Student: The target is a bacterial HEPN AbiJ-N-terminal domain-containing protein, with this sequence: MATHDNDDDNSQNFIKLCNNILEKEMSGYRFVNRVITSITSKEEIDSIEQAIKNSDRLNGASTHFNSALQLLSDRKNPDYRNSIKESISAIESTCMVITGDSNATLGKALKTIESSLEKELHPALRGAFEKLYGYTSDAEGIRHGLMEEPNLKFEDAKFMLVVCSGFVNYLKDKIKD

The starting design is a 63-residue minibinder: RDKAVKKILKLLVKNKDPKVVKLFRNNADLVEQLLDYVFDDDDDDDDDGLKAFKEEVLKAAKK

Here is the predicted structure of the unmutated complex.
Amino acid sequence: MATHDNDDDNSQNFIKLCNNILEKEMSGYRFVNRVITSITSKEEIDSIEQAIKNSDRLNGASTHFNSALQLLSDRKNPDYRNSIKESISAIESTCMVITGDSNATLGKALKTIESSLEKELHPALRGAFEKLYGYTSDAEGIRHGLMEEPNLKFEDAKFMLVVCSGFVNYLKDKIKD
Amino acid sequence: RDKAVKKILKLLVKNKDPKVVKLFRNNADLVEQLLDYVFDDDDDDDDDGLKAFKEEVLKAAKK
Repeated sequence: MATHDNDDDNSQNFIKLCNNILEKEMSGYRFVNRVITSITSKEEIDSIEQAIKNSDRLNGASTHFNSALQLLSDRKNPDYRNSIKESISAIESTCMVITGDSNATLGKALKTIESSLEKELHPALRGAFEKLYGYTSDAEGIRHGLMEEPNLKFEDAKFMLVVCSGFVNYLKDKIKD
Repeated sequence: RDKAVKKILKLLVKNKDPKVVKLFRNNADLVEQLLDYVFDDDDDDDDDGLKAFKEEVLKAAKK
């Protein structure tokens, strides 16, 4: 039995060391889910990593969030537009798993989740997220949506990744154990 | 430009502790990201130690 590799969290220690140095040197970068990224807020990092954390039921959402993170972090060819689409896809994947309905749209899934959890999302919060979803330019109700912007920026993709990650984390907590 | 990434790479290059070398090899993908960040921009101040270090990391990542 080969047992001399019992430190299978060595990458966590390496990342912790790197992030500590990056923070002390006031860097604009951190490792987030093993990807060097221009995100420095501990709260944002924790939210993203929690949303990606291995969950057998929500593996689809985890995959989408990891793709969103990699797309916005790619130094050679960042793709903020597809990063945003991946963040939205993570929400939709979560909603389909929770509702058991592979045809669930975001709006239908939010209403179903609100009803079935016996704990409503505040109507304003729910409406705000639906309008952010429309802002990604798939909805006809929002003129000058995000996809009409010719030069989407890192901060746009980061905003969506963080918001969607927080929402998935919230839904995970609400669907109980 | 992010000088902290260069500092991390320099600290790793200077440290000859076998545990640090093993940690480096076990995380070659993460180190490669740091190297790509430093070496993809042509307006950074590079030193010869970092370039030699990049070659060492790339070798280790292929094993």

Where do they meet?

Tutor: The target offers a hydrophobic patch of helical residues Phe14, Ile15, Cys18, Ile21 and Leu22, beside strand residues Phe31 and Ile36. Around it lie Glu25, Tyr29, Arg34 and Arg75. The binder covers this with its first two helices. All structures and binding outcomes here are computed, not measured.

Student: Each round is compared with the best design so far, the template. How does p.Leu34Phe + p.Asp41Leu look for binding?

Tutor: Very poor; predicted binding deteriorates sharply. In the template, binder Leu34 rests against target Phe31, and binder Asp41 forms a salt bridge with target Arg75. The variant cannot be placed reliably, so crowding by the ring and loss of the charge pair are only possible explanations.

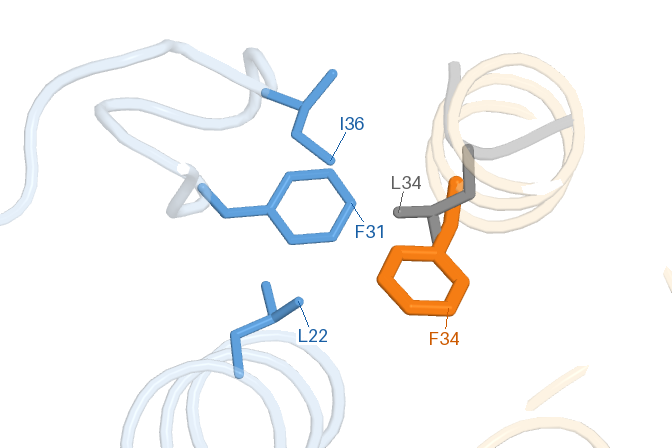
Binder p.Leu34Phe near target Leu22, Phe31 and Ile36, with the old side chain gray, the new one orange and target residues blue. In every panel, a dashed line is a polar contact in that particular model; some don't hold up in repeat predictions, and the text doesn't count them.

Student: Would p.Lys7Leu + p.Asp40Leu make the binder better?

Tutor: Probably not; it looks unchanged. On the binder's first helix, Leu7 still touches target Glu25 but cannot form lysine's salt bridge. On the second, Leu40 lies against target Arg75, which Asp40 only grazed. These changes may cancel, or neither may matter much.

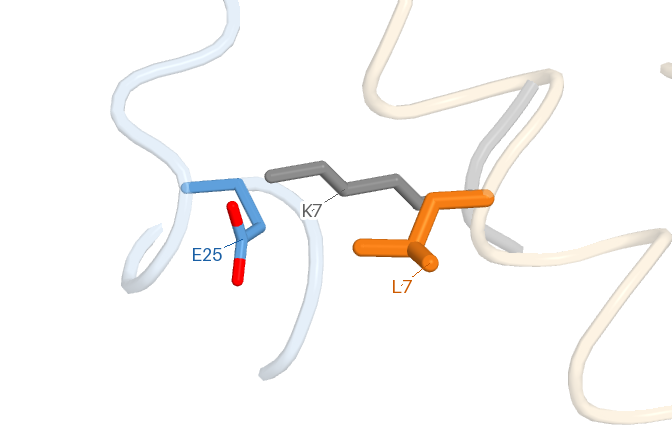
Binder p.Lys7Leu beside target Glu25.

Student: Is p.Tyr37Glu + p.Ala52Ser predicted to improve on the template?

Tutor: No, a step backward. Binder Tyr37 contacts target Tyr29 and Arg75, with a backbone hydrogen bond to the latter. Glu37 keeps both neighbors and trades that bond for a salt bridge, evidently no guarantee of a gain. Binder position 52, in the third helix, has no lasting target contact either way.

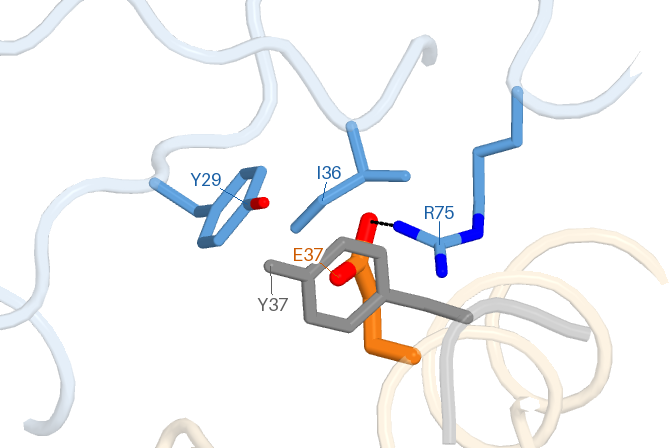
Binder p.Tyr37Glu with target Tyr29, Ile36 and Arg75.

Student: How does p.Leu23Trp + p.Asp41Gln look?

Tutor: Poor; modelled binding deteriorates. Binder Leu23, in the second helix, touches target Asn10 and Phe14, while the bulkier tryptophan touches Phe14 and Leu17. Binder Gln41 loses hold of target Arg75, although Asp40 takes over the salt bridge. Either mutation could be responsible.

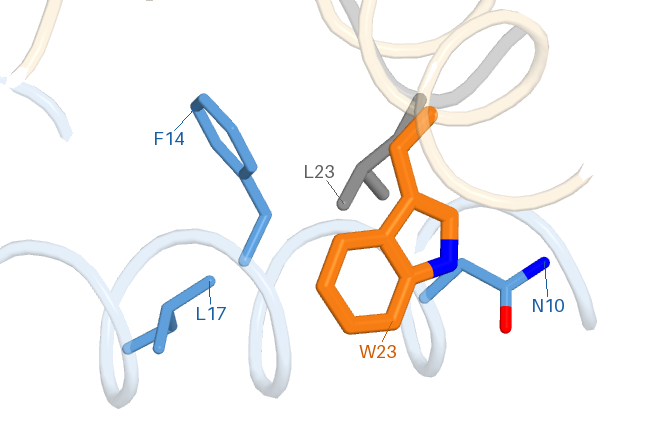
Binder p.Leu23Trp with target Asn10, Phe14 and Leu17.

Student: Would p.Lys7Met + p.Gln33Glu help?

Tutor: Probably not; it looks worse, and its placement is uncertain. Methionine gives up the charge pair with target Glu25. Binder Gln33 normally lies against target Phe31 and Ile36 and hydrogen-bonds to the backbone of Arg34 and Ile36. Glutamate lacks the amide's hydrogen-bond donor, which makes it the likelier culprit, since an earlier variant tolerates losing Lys7.

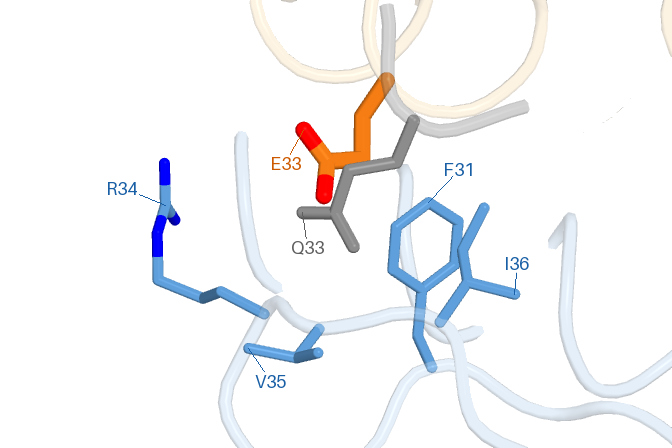
Binder p.Gln33Glu by target Phe31, Arg34, Val35 and Ile36.

Student: Is p.Asp36Ser + p.Asp41Phe predicted to be an improvement?

Tutor: No, roughly equal. Binder Asp36 scarcely reaches target Arg75, whereas Ser36 makes a backbone hydrogen bond with it. Binder Phe41 only brushes that arginine, and Asp40 again supplies the salt bridge. Asp41 therefore seems replaceable.

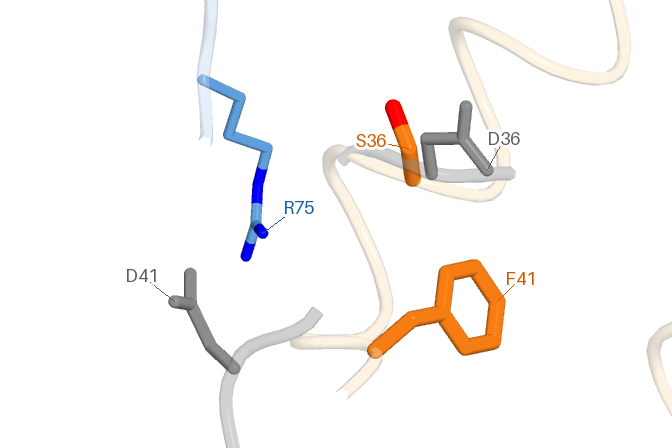
Binder p.Asp36Ser + p.Asp41Phe around target Arg75.

Student: How does p.Lys22Tyr + p.Asn27His look for binding?

Tutor: Poor; predicted binding falls. In the template, binder Lys22 has no consistent target contact, while Asn27 sits against target Ser11 and Phe14. A histidine ring might fit badly there, but no dependable model of this complex emerges to show it.

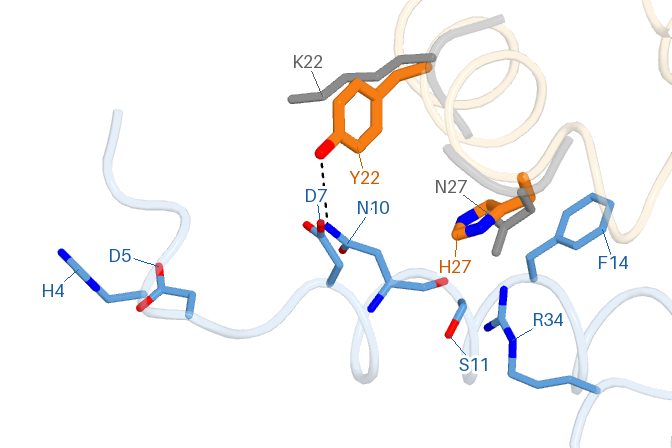
Binder p.Lys22Tyr + p.Asn27His, with target residues including Asn10, Ser11 and Phe14.

Student: Would p.Ala4Leu + p.Leu34Gly make the binder better?

Tutor: Probably not; it looks far worse, with no trustworthy binding position. Binder Ala4 lies against target Leu22 and Glu25, where leucine may be too large. Glycine at binder position 34 removes the side chain that meets target Phe31 and tends to weaken a helix. Both replacements of Leu34 accompany large losses, though neither comes alone.

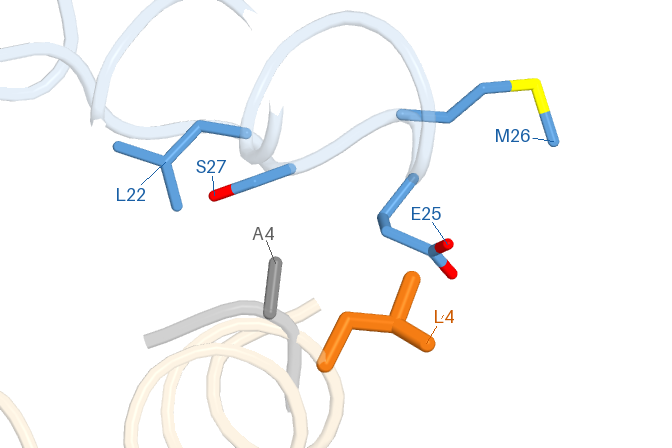
Binder p.Ala4Leu near target Leu22, Glu25, Met26 and Ser27.

Student: Is p.Leu30Phe + p.Asp36Leu predicted to beat the template?

Tutor: No, a step backward. Binder Leu30 nestles among target Phe14, Ile15, Phe31 and Arg34. Phenylalanine keeps those and adds Ser11, and binder Tyr37 reaches target Ile36, but the salt bridge from binder Asp29 to target Arg34 disappears. Binder Leu36 stays clear of the target. Perhaps the larger ring disturbs an already snug fit.

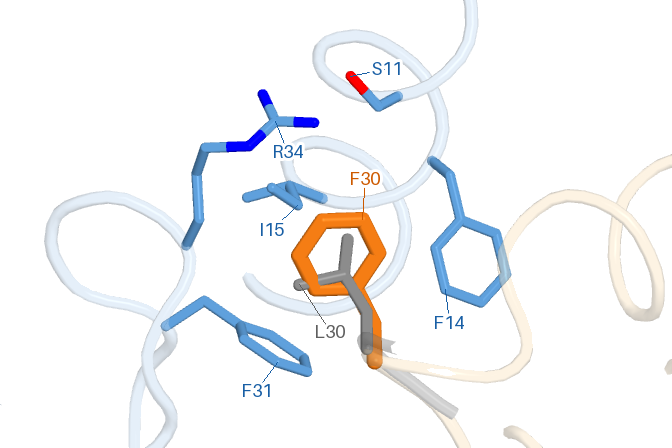
Binder p.Leu30Phe among target Ser11, Phe14, Ile15, Phe31 and Arg34.

Student: How does p.Ile8Leu + p.Tyr37Gln look?

Tutor: Promising: predicted binding improves, and this becomes the template. Binder Leu8 meets the same target residues as isoleucine, Cys18, Ile21 and Leu22, but its branching generally suits a helix better. Binder Gln37 keeps target Tyr29 and exchanges Arg75 for Ile36, while binder Asp40 pairs with Arg75. The gain belongs to the two mutations together.

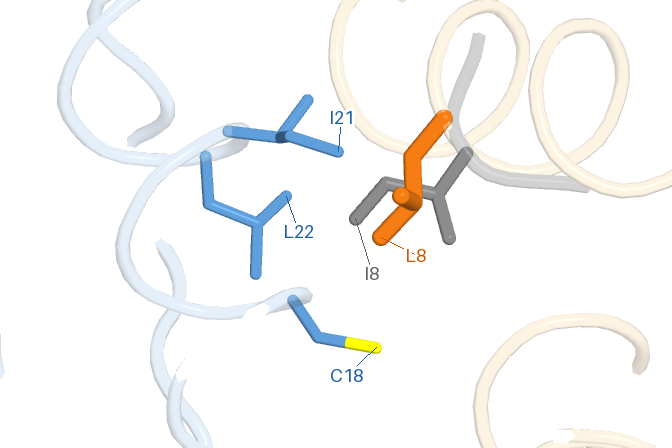
Binder p.Ile8Leu against target Cys18, Ile21 and Leu22.

Student: Would p.Asp2Asn + p.Gln37Tyr improve it?

Tutor: Probably not; it looks far worse. In this template, binder Asp2 hydrogen-bonds to target Ser27 and the Gly28 backbone and touches Tyr29. Neutral Asn2 loses all of that and merely skims target Arg75. Binder Tyr37 regains its old contacts, Asn27 gains a hydrogen bond to target Ser11, and Asp36 loses its backbone bond to Arg75. Asp2 may anchor the binder's tip, though the returning tyrosine could share the blame.

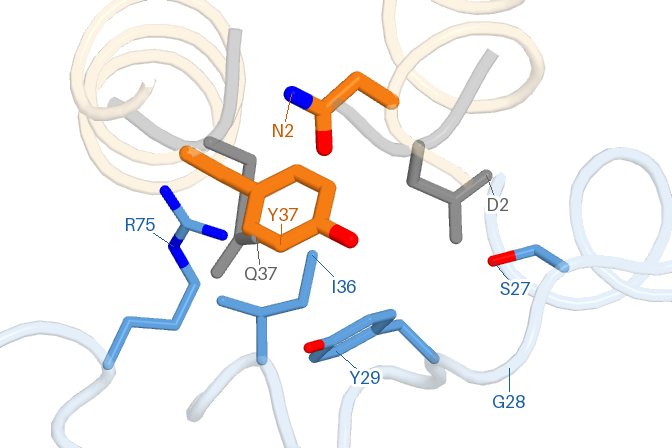
Binder p.Asp2Asn + p.Gln37Tyr with target Ser27, Gly28, Tyr29, Ile36 and Arg75.

Student: Is p.Ala4Gly + p.Leu12Met predicted to be an improvement?

Tutor: Yes, an improvement, and both mutations join the template. Binder Ala4 now rests on target Glu25 and Ser27, which glycine hardly touches. Binder Met12 keeps leucine's contact with target Phe14, and binder Leu34 gains target Ile36. Less bulk at one end of the first helix and a flexible side chain at the other may let the binder settle better.

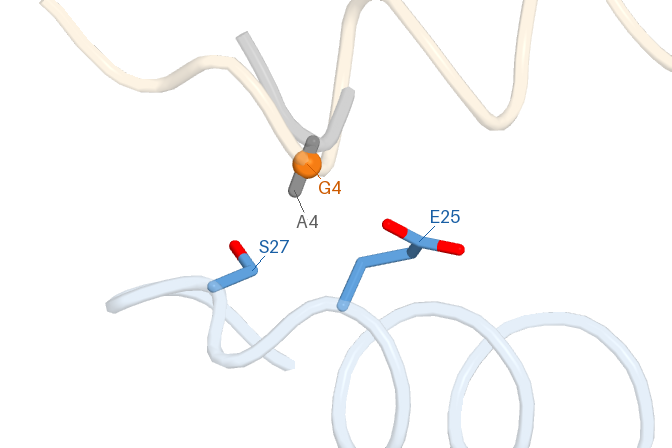
Binder p.Ala4Gly beside target Glu25 and Ser27.

Student: How does p.Leu11Ile + p.Lys62Ser look for binding?

Tutor: Unremarkable, with predicted binding about the same. Binder Ile11 meets target Ile21 more fully than leucine does, and Met12 reaches target Leu17, but binder Asp2 no longer lies against target Ser27. Binder position 62 remains off the interface. The extra hydrophobic contact brings no net gain.

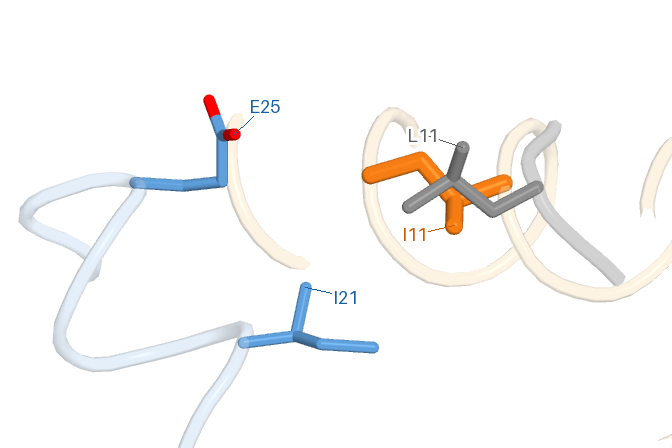
Binder p.Leu11Ile near target Ile21 and Glu25.

Student: Would p.Lys7Arg + p.Asp40Ile make the binder better?

Tutor: Probably not; it looks unchanged. Binder Arg7 forms a salt bridge with target Glu25, which Lys7 only touches in this template. Binder Ile40 replaces a salt bridge to target Arg75 with nonpolar contact, and binder Gln37 shifts from target Ile36 to Arg75. One charge pair is gained and another lost.

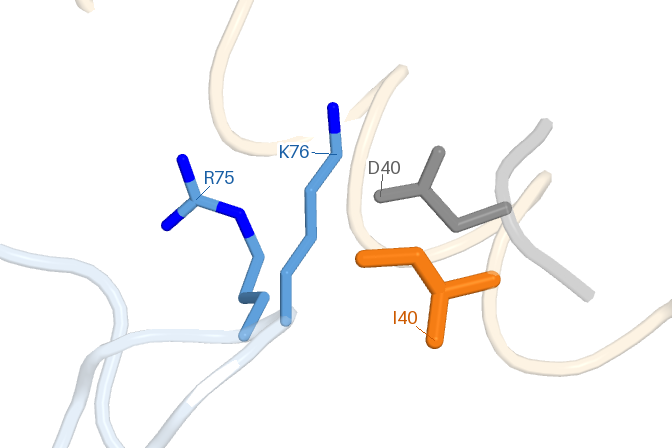
Binder p.Asp40Ile by target Arg75 and Lys76.

Student: Is p.Asn27His + p.Asp40Lys predicted to improve on the template?

Tutor: No, a step backward. Binder His27 keeps target Ser11 and Phe14, adds Asn10 and hydrogen-bonds to the Ser11 backbone. Binder Lys40 bonds to the backbone of target Arg75, which Gln37 also touches, but puts a positive charge where an attracting negative one was. Repulsion is plausible, although both His27 variants fare worse, so histidine may contribute.

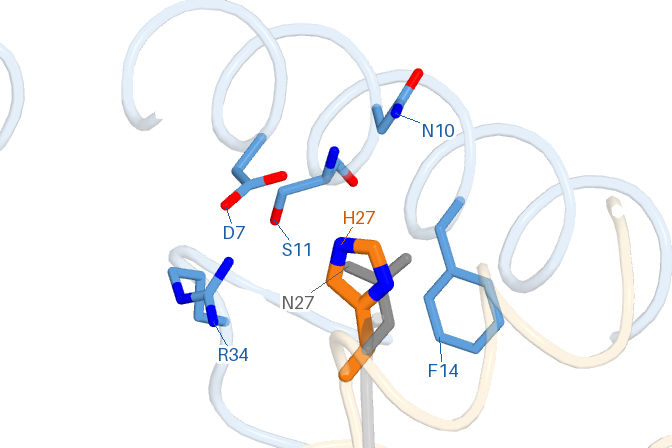
Binder p.Asn27His with target Asp7, Asn10, Ser11, Phe14 and Arg34.

Student: How does p.Asp40Ile + p.Asp43Pro look?

Tutor: Promising: predicted binding improves, making this the template. Binder Ile40 gives up the salt bridge and lies against both target Arg75 and Lys76, whose long side chains have nonpolar stretches. Binder Gln37 again moves from target Ile36 to Arg75. Binder position 43, in a loop, has no stable target contact before or after. Since Ile40 brings no gain alongside Arg7, proline may help by stiffening that loop, but the contacts cannot establish this.

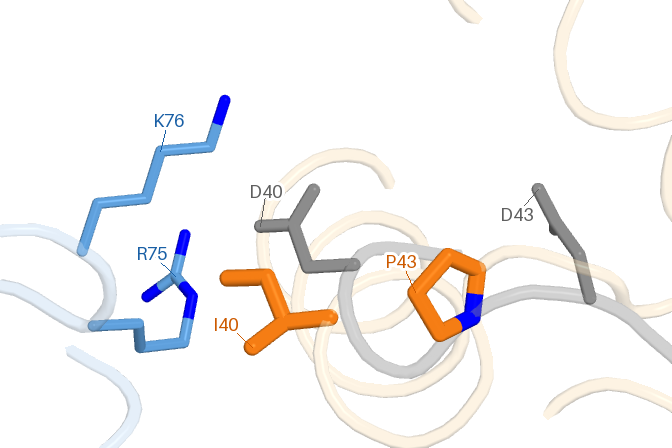
Binder p.Asp40Ile + p.Asp43Pro with target Arg75 and Lys76.

Student: Would p.Leu23Met + p.Asn26Gln make the binder better?

Tutor: Probably not; it looks unchanged. Binder Met23 keeps target Phe14 but lets go of Asn10. Binder Gln26, longer than the asparagine that had no regular target contact, hydrogen-bonds to that same Asn10. The exchange appears even.

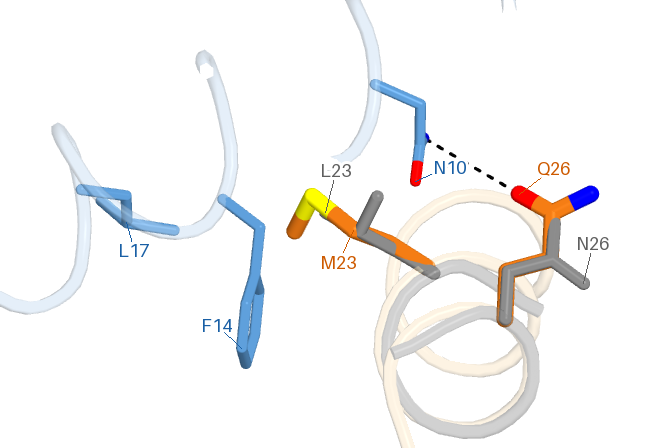
Binder p.Leu23Met + p.Asn26Gln near target Asn10, Phe14 and Leu17.

Student: Which design is best overall?

Tutor: The one carrying p.Ala4Gly + p.Ile8Leu + p.Leu12Met + p.Tyr37Gln + p.Asp40Ile + p.Asp43Pro. It is predicted to bind far better than the start, with a confidently modelled interface. Its sequence is: RDKGVKKLLKLMVKNKDPKVVKLFRNNADLVEQLLDQVFIDDPDDDDDGLKAFKEEVLKAAKK

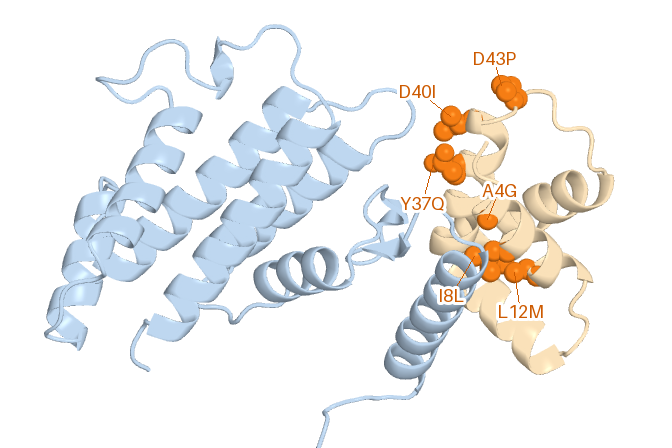
The whole final complex, target pale blue and binder pale orange, with side chains that differ from the start as orange spheres.

Student: So what does this target want from a binder?

Tutor: The predictions favor a hydrophobic center built largely from medium-sized side chains. Binder Met12, Leu23, Phe24, Leu30 and Val31 surround target Phe14. Binder Val5, Leu8 and Leu11 cover the patch at target Cys18, Ile21 and Leu22, and binder Leu34 meets target Phe31 and Ile36.

Around that center, they favor well-placed polar groups: binder Asp2 at the target's Ser27 loop, Gln33 along its strand backbone, Asp29 opposite its Arg34 and Gln37 at its Tyr29. They also favor a tiny residue at binder position 4, and isoleucine at 40 against target Arg75 and Lys76, together with proline at 43. The salt bridges from binder positions 7, 40 and 41 appear dispensable.

With the caveat that every mutation comes paired, the predictions argue against larger rings at binder positions 23, 27, 30 and 34, glycine at 34, glutamate at 33 or 37, neutralizing Asp2, and a positive charge at 40 facing target Arg75.